The target is a Mor transcription activator domain-containing protein from Sphingobacteriaceae: MKVIDTLLEMEKLGFLKELCKGGVISPTFVLYKDLYLFVDSRIKCGQSRTQAVTDAEEQFGIKKTTVYKAMKLMRKTSVR

The starting binder was an antibody Fv: VH: EVQLVESGGGLVQPGGSLRLSCAASGFTLRYHVIHWVRQAPGKGLEWVASIFPLIDDISYADSVKGRFTISADTSKNTAYLQMNSLRAEDTAVYYCARRTRIKFSLGPSEGPHGLQYWGQGTLVTVSS VL: DIQMTQSPSSLSASVGDRVTITCRASQSIRNSVAWYQQKPGKAPKLLIYSASSLQSGVPSRFSGSRSGTDFTLTISSLQPEDFATYYCQQYYRHLYTFGQGTKVEIK

Folding the sequences together gives this model.
């Protein structure tokens, strides 16, 4: 199961926000989840990867390298 | 409500150092992109650096890269600009500014882009 | 880097005049342009974002438009309080850049 799938399941069950408030999960993972969904949805709607990443850079006010870092992290397979 | 207050400007000799502070209130600094923008006397605006503290996303203008370091202390809700190896051309009023919105499910909702919030600036004079 | 070439560098106009300031991007930046007003001794104030969207609290005499890589700020009827310097800025991608500024003086 990819990291993104785990985070989305936790969010669906209502756990993600509470675990962040409790300090168990870093808010960074919530940001990267939002960033991943933003880019992925644009690609699935027919935008090029380059344009989707540029749109994310503008929307989130971050560097392109950070967008790629987030996408890579979210695609990793969760251990166990 | 939202306020940014710069401090730490002053007179310094070439090659010297200064640290500027940007104290934020009315919002949680960690979830927002903070910018430094400078303006030399009688000149235009020049973007200097930015930080997104939550993820340590940092960028610098080429004119300051290697000499300036942007940072944040989220426990003090304050951003910093450490300026080293100062030159005469670094003489300017330094503003900190906050970007208007980030789409972020823990943070503020979507809204206008651009630099909506500015401090009043702090003057840095680099002179012999 | 994305260059923002702003013109004119200064202009003189009378109260009631229509004023137009132009900014050209060195490449496509879609609508990722902001316009700022700065009065002497004050921090800049955001007027327009996304090329044409009016920031809350900004008078409706200010408007922005885009034609390709050319961006325009228009003041439909210049008021005495509009005497200021105006800057365009791209926020399409890092590194961010400002135009050189346009000083609007009242005759």

The site ran from a largely hydrophobic helical patch (Pro27 to Asp34), across a loop (Gly61 to Lys63), to a polar helix (Gln51 to Phe60). Binder residues are marked HC (heavy chain) or LC (light chain), numbered sequentially along each chain; unmarked residues are the target's. All structures and binding outcomes were computed, and none was measured.

## Step 1: HC L54F

HC Leu54, in CDR-H2, lay against Pro27, Thr28 and Leu31. With phenylalanine there, predicted binding was far weaker than for the starting design, the first incumbent. No reliable complex emerged; the ring may have been too bulky for this patch.

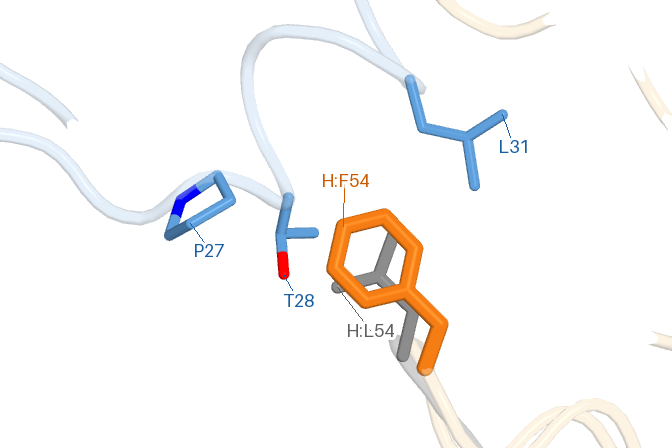
HC L54F beside Pro27, Thr28 and Leu31, with the old side chain gray, the new one orange and target residues blue. Dashes in these pictures mark polar contacts in a single prediction; the description keeps to bonds found in a majority of the models.

## Step 2: HC F104A + HC S105L

In CDR-H3, HC Phe104 covered Val30 and Leu31, while HC Ser105 hydrogen-bonded to Asp34. The pair of swaps was predicted to be harmless, but the incumbent stayed. The alanine met Asp34, the leucine reached Leu31, and HC Leu106 left Pro27 and Val30. The new leucine perhaps replaced some of the ring's hydrophobic cover.

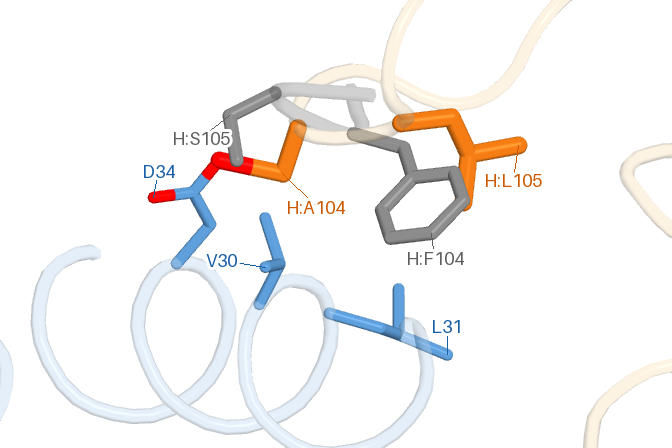
HC F104A + HC S105L near Val30, Leu31 and Asp34, with the old binder superposed on the new pose.

## Step 3: HC I55T + HC R99S

HC Ile55 touched Thr28, Leu31 and Tyr32; HC Arg99 hydrogen-bonded to the backbone of Glu58 and Gln59. This variant was expected to be a much weaker binder and could not be placed with confidence. Threonine is more polar than isoleucine and serine lacks arginine's reach, so either could have been responsible.

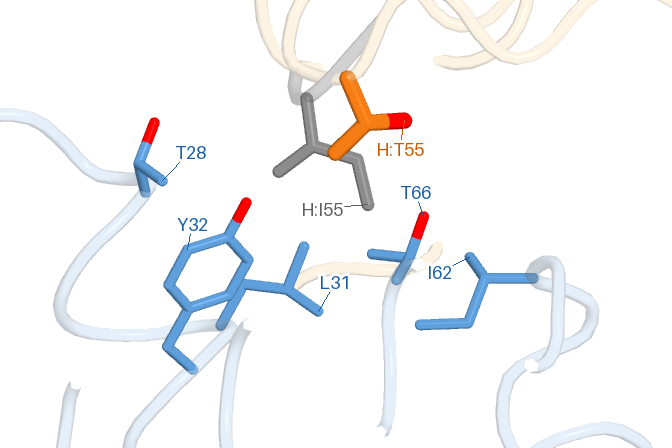
HC I55T with Thr28, Leu31, Tyr32, Ile62 and Thr66.

## Step 4: HC V33P + LC H94G

HC Val33 only grazed Phe60 and Gly61, whereas LC His94 hydrogen-bonded to Glu57 and Ile62 and rested on Ile62 and Lys63. Predicted binding weakened. Proline kept the marginal contact, but glycine held nothing steadily. Losing the histidine's grip seems the likelier cause, though proline could also have strained CDR-H1.

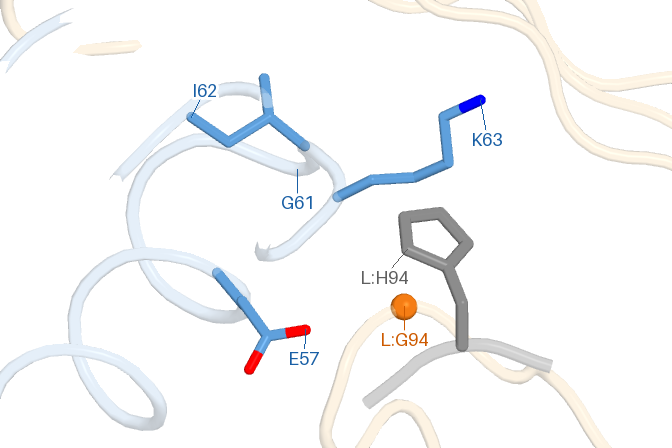
LC H94G next to Glu57, Gly61, Ile62 and Lys63.

## Step 5: LC R30L + LC S32D

In CDR-L1, LC Arg30 formed a salt bridge with Asp55 and LC Ser32 sat against Glu58. Together the swaps were predicted to be harmful. Leucine merely brushed Gln51 and Asp55, and aspartate brought a negative charge close to Glu58. Both plausibly made a poorer match for this acidic helix.

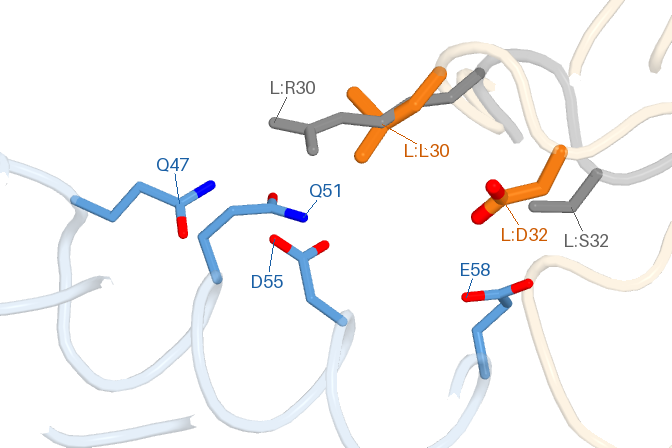
LC R30L + LC S32D facing Gln47, Gln51, Asp55 and Glu58.

## Step 6: HC I55V

HC Ile55, against Thr28, Leu31 and Tyr32, was shortened by a carbon. The swap was predicted to be helpful, and this design became the incumbent. Valine kept Leu31 and Tyr32 and traded Thr28 for Thr66, while HC Leu106 lost Pro27. A smaller, still hydrophobic side chain may have settled more comfortably here.

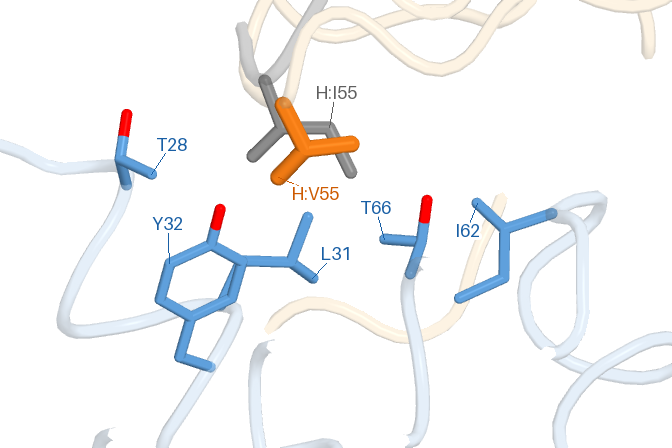
HC I55V among Thr28, Leu31, Tyr32, Ile62 and Thr66.

## Step 7: HC T100G + LC S53T

Neither HC Thr100 in CDR-H3 nor LC Ser53 in CDR-L2 had a steady target contact. Predicted binding became much stronger, and both swaps joined HC I55V in the incumbent. The new residues also stayed off the target, and LC Ser32 lost a hydrogen bond to Glu58, so contacts do not explain the gain. Glycine might have eased the CDR-H3 backbone, but neither swap was tested alone.

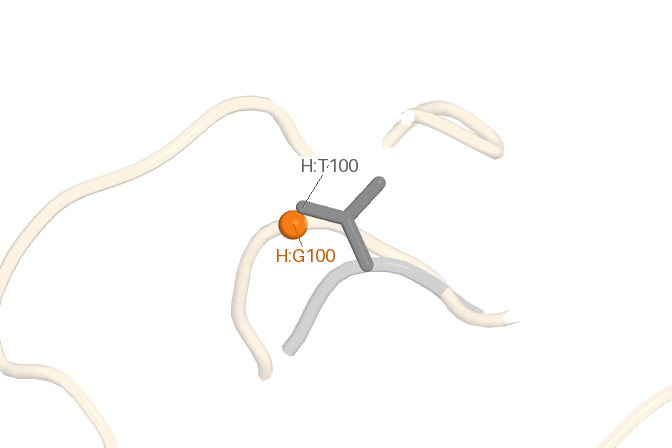
HC T100G, with no target residue near enough to draw.

## Step 8: HC D57L + HC I102L

HC Asp57 lay against Ile62 and Lys63, hydrogen-bonding to the Lys63 backbone and Thr66; HC Ile102 rested on Phe60. The result was expected to be a far weaker binder. The pose shifted, and neither leucine kept a steady contact. Leucine cannot supply aspartate's side-chain hydrogen bonds, which may have positioned CDR-H2.

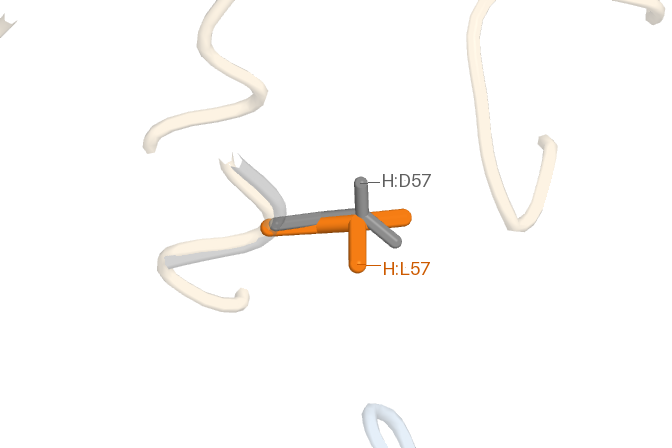
HC D57L, with the old binder superposed on the new pose and no target residue close enough to show.

## Step 9: HC R99K + HC L106N

In the incumbent, HC Arg99 bonded to the Glu58 backbone and HC Leu106 touched Val30. These swaps were predicted to be very harmful. Lysine bonded to the Gln59 backbone instead and met Phe60 and Gly61, asparagine moved to Leu37, and HC Ser105 lost a hydrogen bond to Asp34. New bonds from HC His113 to Gln59 and LC Ser32 to Glu58 apparently could not compensate for the rearranged CDR-H3 contacts.

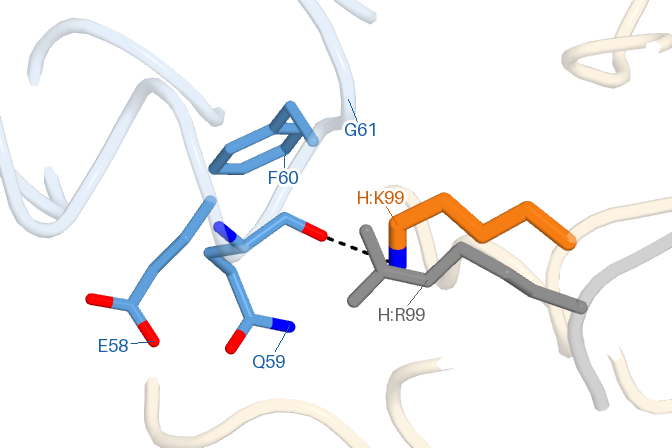
HC R99K alongside Glu58, Gln59, Phe60 and Gly61.

## Step 10: HC Y31E + HC V33I

HC Tyr31 leaned on Pro27, and HC Val33 skimmed Phe60 and Gly61. Here predicted binding was weaker. Isoleucine reached Gly61, but glutamate found no steady partner, and LC Arg30 came away from Gln51. Aromatic rings pair well with proline, so removing the tyrosine may have been the cost.

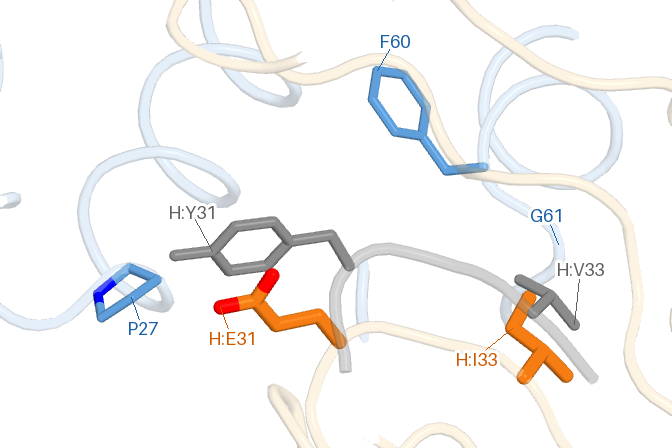
HC Y31E + HC V33I with Pro27, Phe60 and Gly61.

## Step 11: HC S105H

HC Ser105 held Asp34 through both backbone and side chain. Histidine was expected to give a weaker binder. It kept the backbone bond, but its ring turned to Glu11 and hydrogen-bonded there. That may have been a poor trade, although step 2 lost the serine's bonds without predicted harm, so their loss is an incomplete explanation.

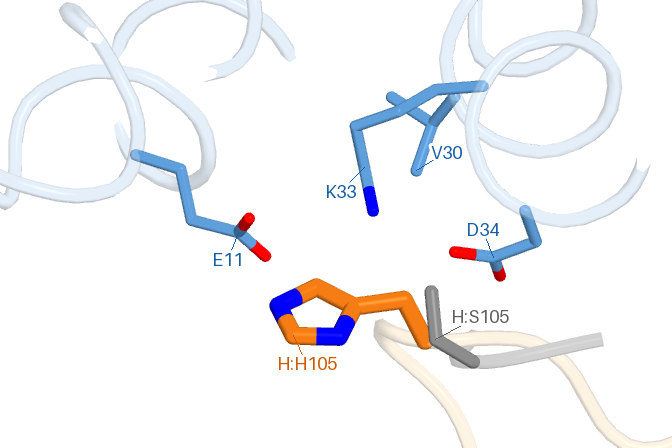
HC S105H near Glu11, Val30, Lys33 and Asp34.

## Step 12: HC F52G + LC Y92T

HC Phe52 bridged Leu31 and Ile62, and LC Tyr92 lay on Thr54. Replacing both left predicted binding far weaker. Glycine made no lasting contact, threonine only grazed Glu58, and HC Tyr31 and HC His113 lost Pro27 and Gln59. LC Ser32 regained its bond to Glu58, but the missing aromatic surface probably mattered more.

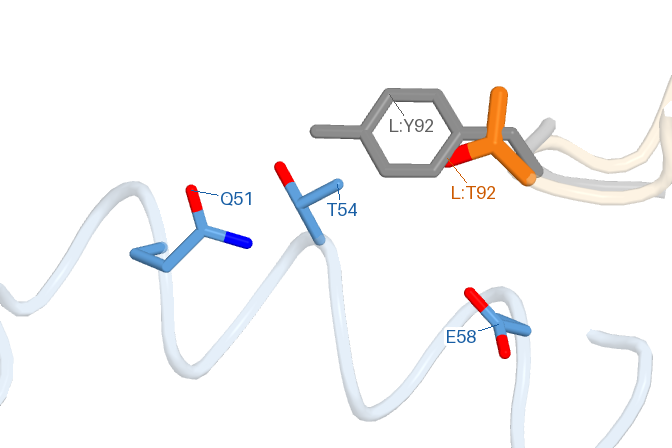
LC Y92T beside Gln51, Thr54 and Glu58.

## Step 13: HC R99Q + LC Y92N

HC Arg99, bonded to the Glu58 backbone, and LC Tyr92, on Thr54, both became amides. The combination was predicted to be severely harmful. Glutamine hardly reached Gly61 and asparagine hardly reached Glu58, though the LC Ser32 bond returned again. Both replacements were probably too short to keep the original contacts.

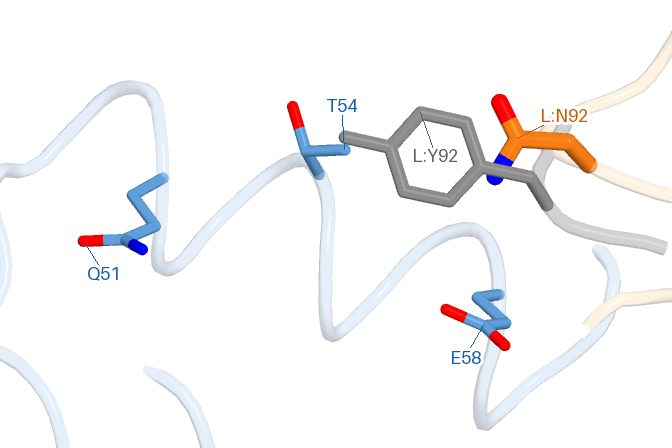
LC Y92N with Gln51, Thr54 and Glu58.

## Step 14: HC D57G + HC S59A

HC Asp57 bonded to Lys63 and Thr66, while HC Ser59 had only a glancing contact with Lys63. A much weaker binder was expected from this pair, and no dependable pose was found. As in step 8, the missing carboxylate is the natural suspect, though it was never removed alone.

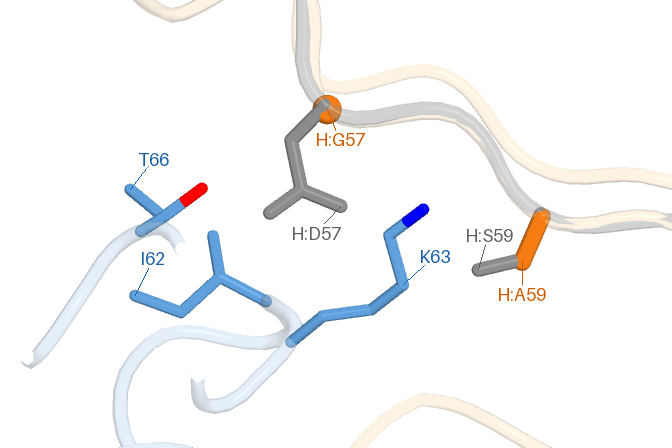
HC D57G + HC S59A near Ile62, Lys63 and Thr66, with the variant overlaid on the earlier design's pose.

## Step 15: HC V33D + HC S59D

HC Val33 sat at the fringe of Phe60 and Gly61, and HC Ser59 at the fringe of Lys63. With two aspartates, predicted binding was drastically weaker and the pose uncertain. Burying charge near Phe60, or adding it beside HC Asp57, may have outweighed any attraction to Lys63.

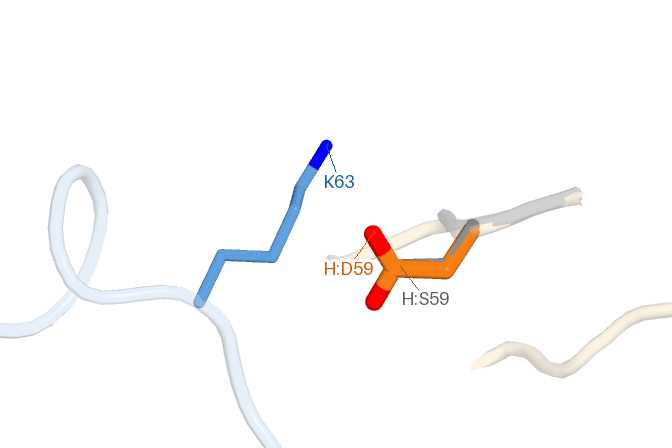
HC S59D near Lys63, with the variant overlaid on the earlier design's pose.

## Step 16: HC L54F

The swap from step 1 was repeated on the current incumbent, where HC Leu54 still touched Pro27, Thr28 and Leu31. Again it was predicted to be very harmful. This time phenylalanine retained those contacts, but HC Tyr31 lost Pro27, consistent with the larger ring crowding the patch.

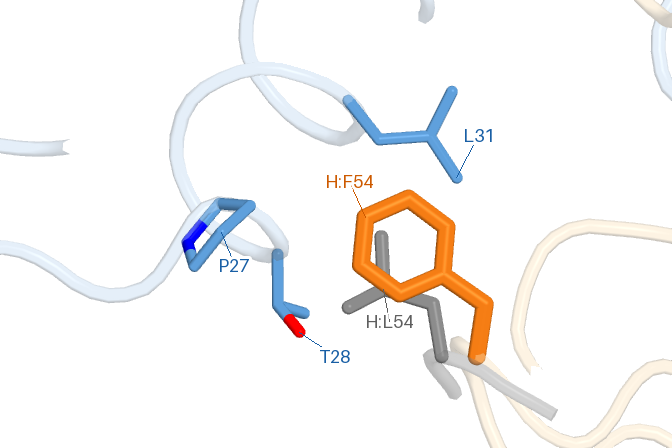
HC L54F against Pro27, Thr28 and Leu31.

## The final design

The best design carried HC I55V + HC T100G + LC S53T. It had a confidently modelled interface and was expected to be a far stronger binder than the start.

Its sequence was: VH: EVQLVESGGGLVQPGGSLRLSCAASGFTLRYHVIHWVRQAPGKGLEWVASIFPLVDDISYADSVKGRFTISADTSKNTAYLQMNSLRAEDTAVYYCARRGRIKFSLGPSEGPHGLQYWGQGTLVTVSS VL: DIQMTQSPSSLSASVGDRVTITCRASQSIRNSVAWYQQKPGKAPKLLIYSASTLQSGVPSRFSGSRSGTDFTLTISSLQPEDFATYYCQQYYRHLYTFGQGTKVEIK

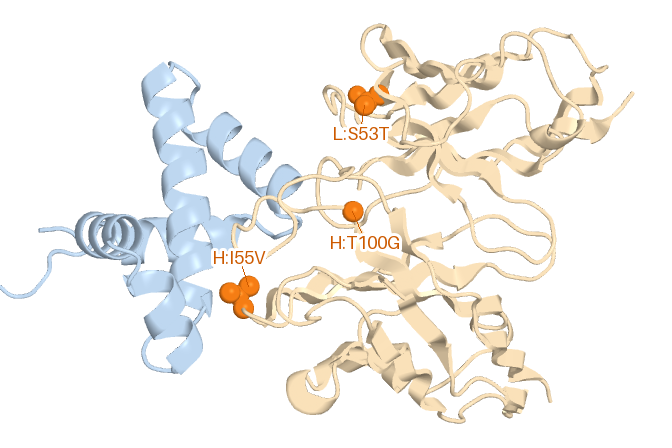
The final complex, with the target pale blue, the binder pale orange and the side chains that differ from the start as orange spheres.

## What this target wants

On the hydrophobic patch, the predictions favor modest aliphatic side chains: leucine over phenylalanine at HC 54, and valine over isoleucine at HC 55. They also favor serine over histidine at HC 105, facing Asp34, although leucine was tolerated there alongside HC F104A.

The remaining preferences come from paired swaps and are less certain. They point to aromatics at HC 31 for Pro27, HC 52 for Leu31 and Ile62, and LC 92 for Thr54. Among polar residues, they favor HC Asp57 for Lys63 and Thr66, LC His94 for Lys63, HC Arg99 for the Glu58 backbone, and LC Arg30 for Asp55. LC Arg93, never swapped, also paired with Glu57 in the final model. Away from direct contact, HC Gly100 and LC Thr53 are favored together.

The predictions argue against extra bulk at HC 54, stripping away those aromatics or arginines, and adding acidic side chains near Glu58 or the hydrophobic surfaces.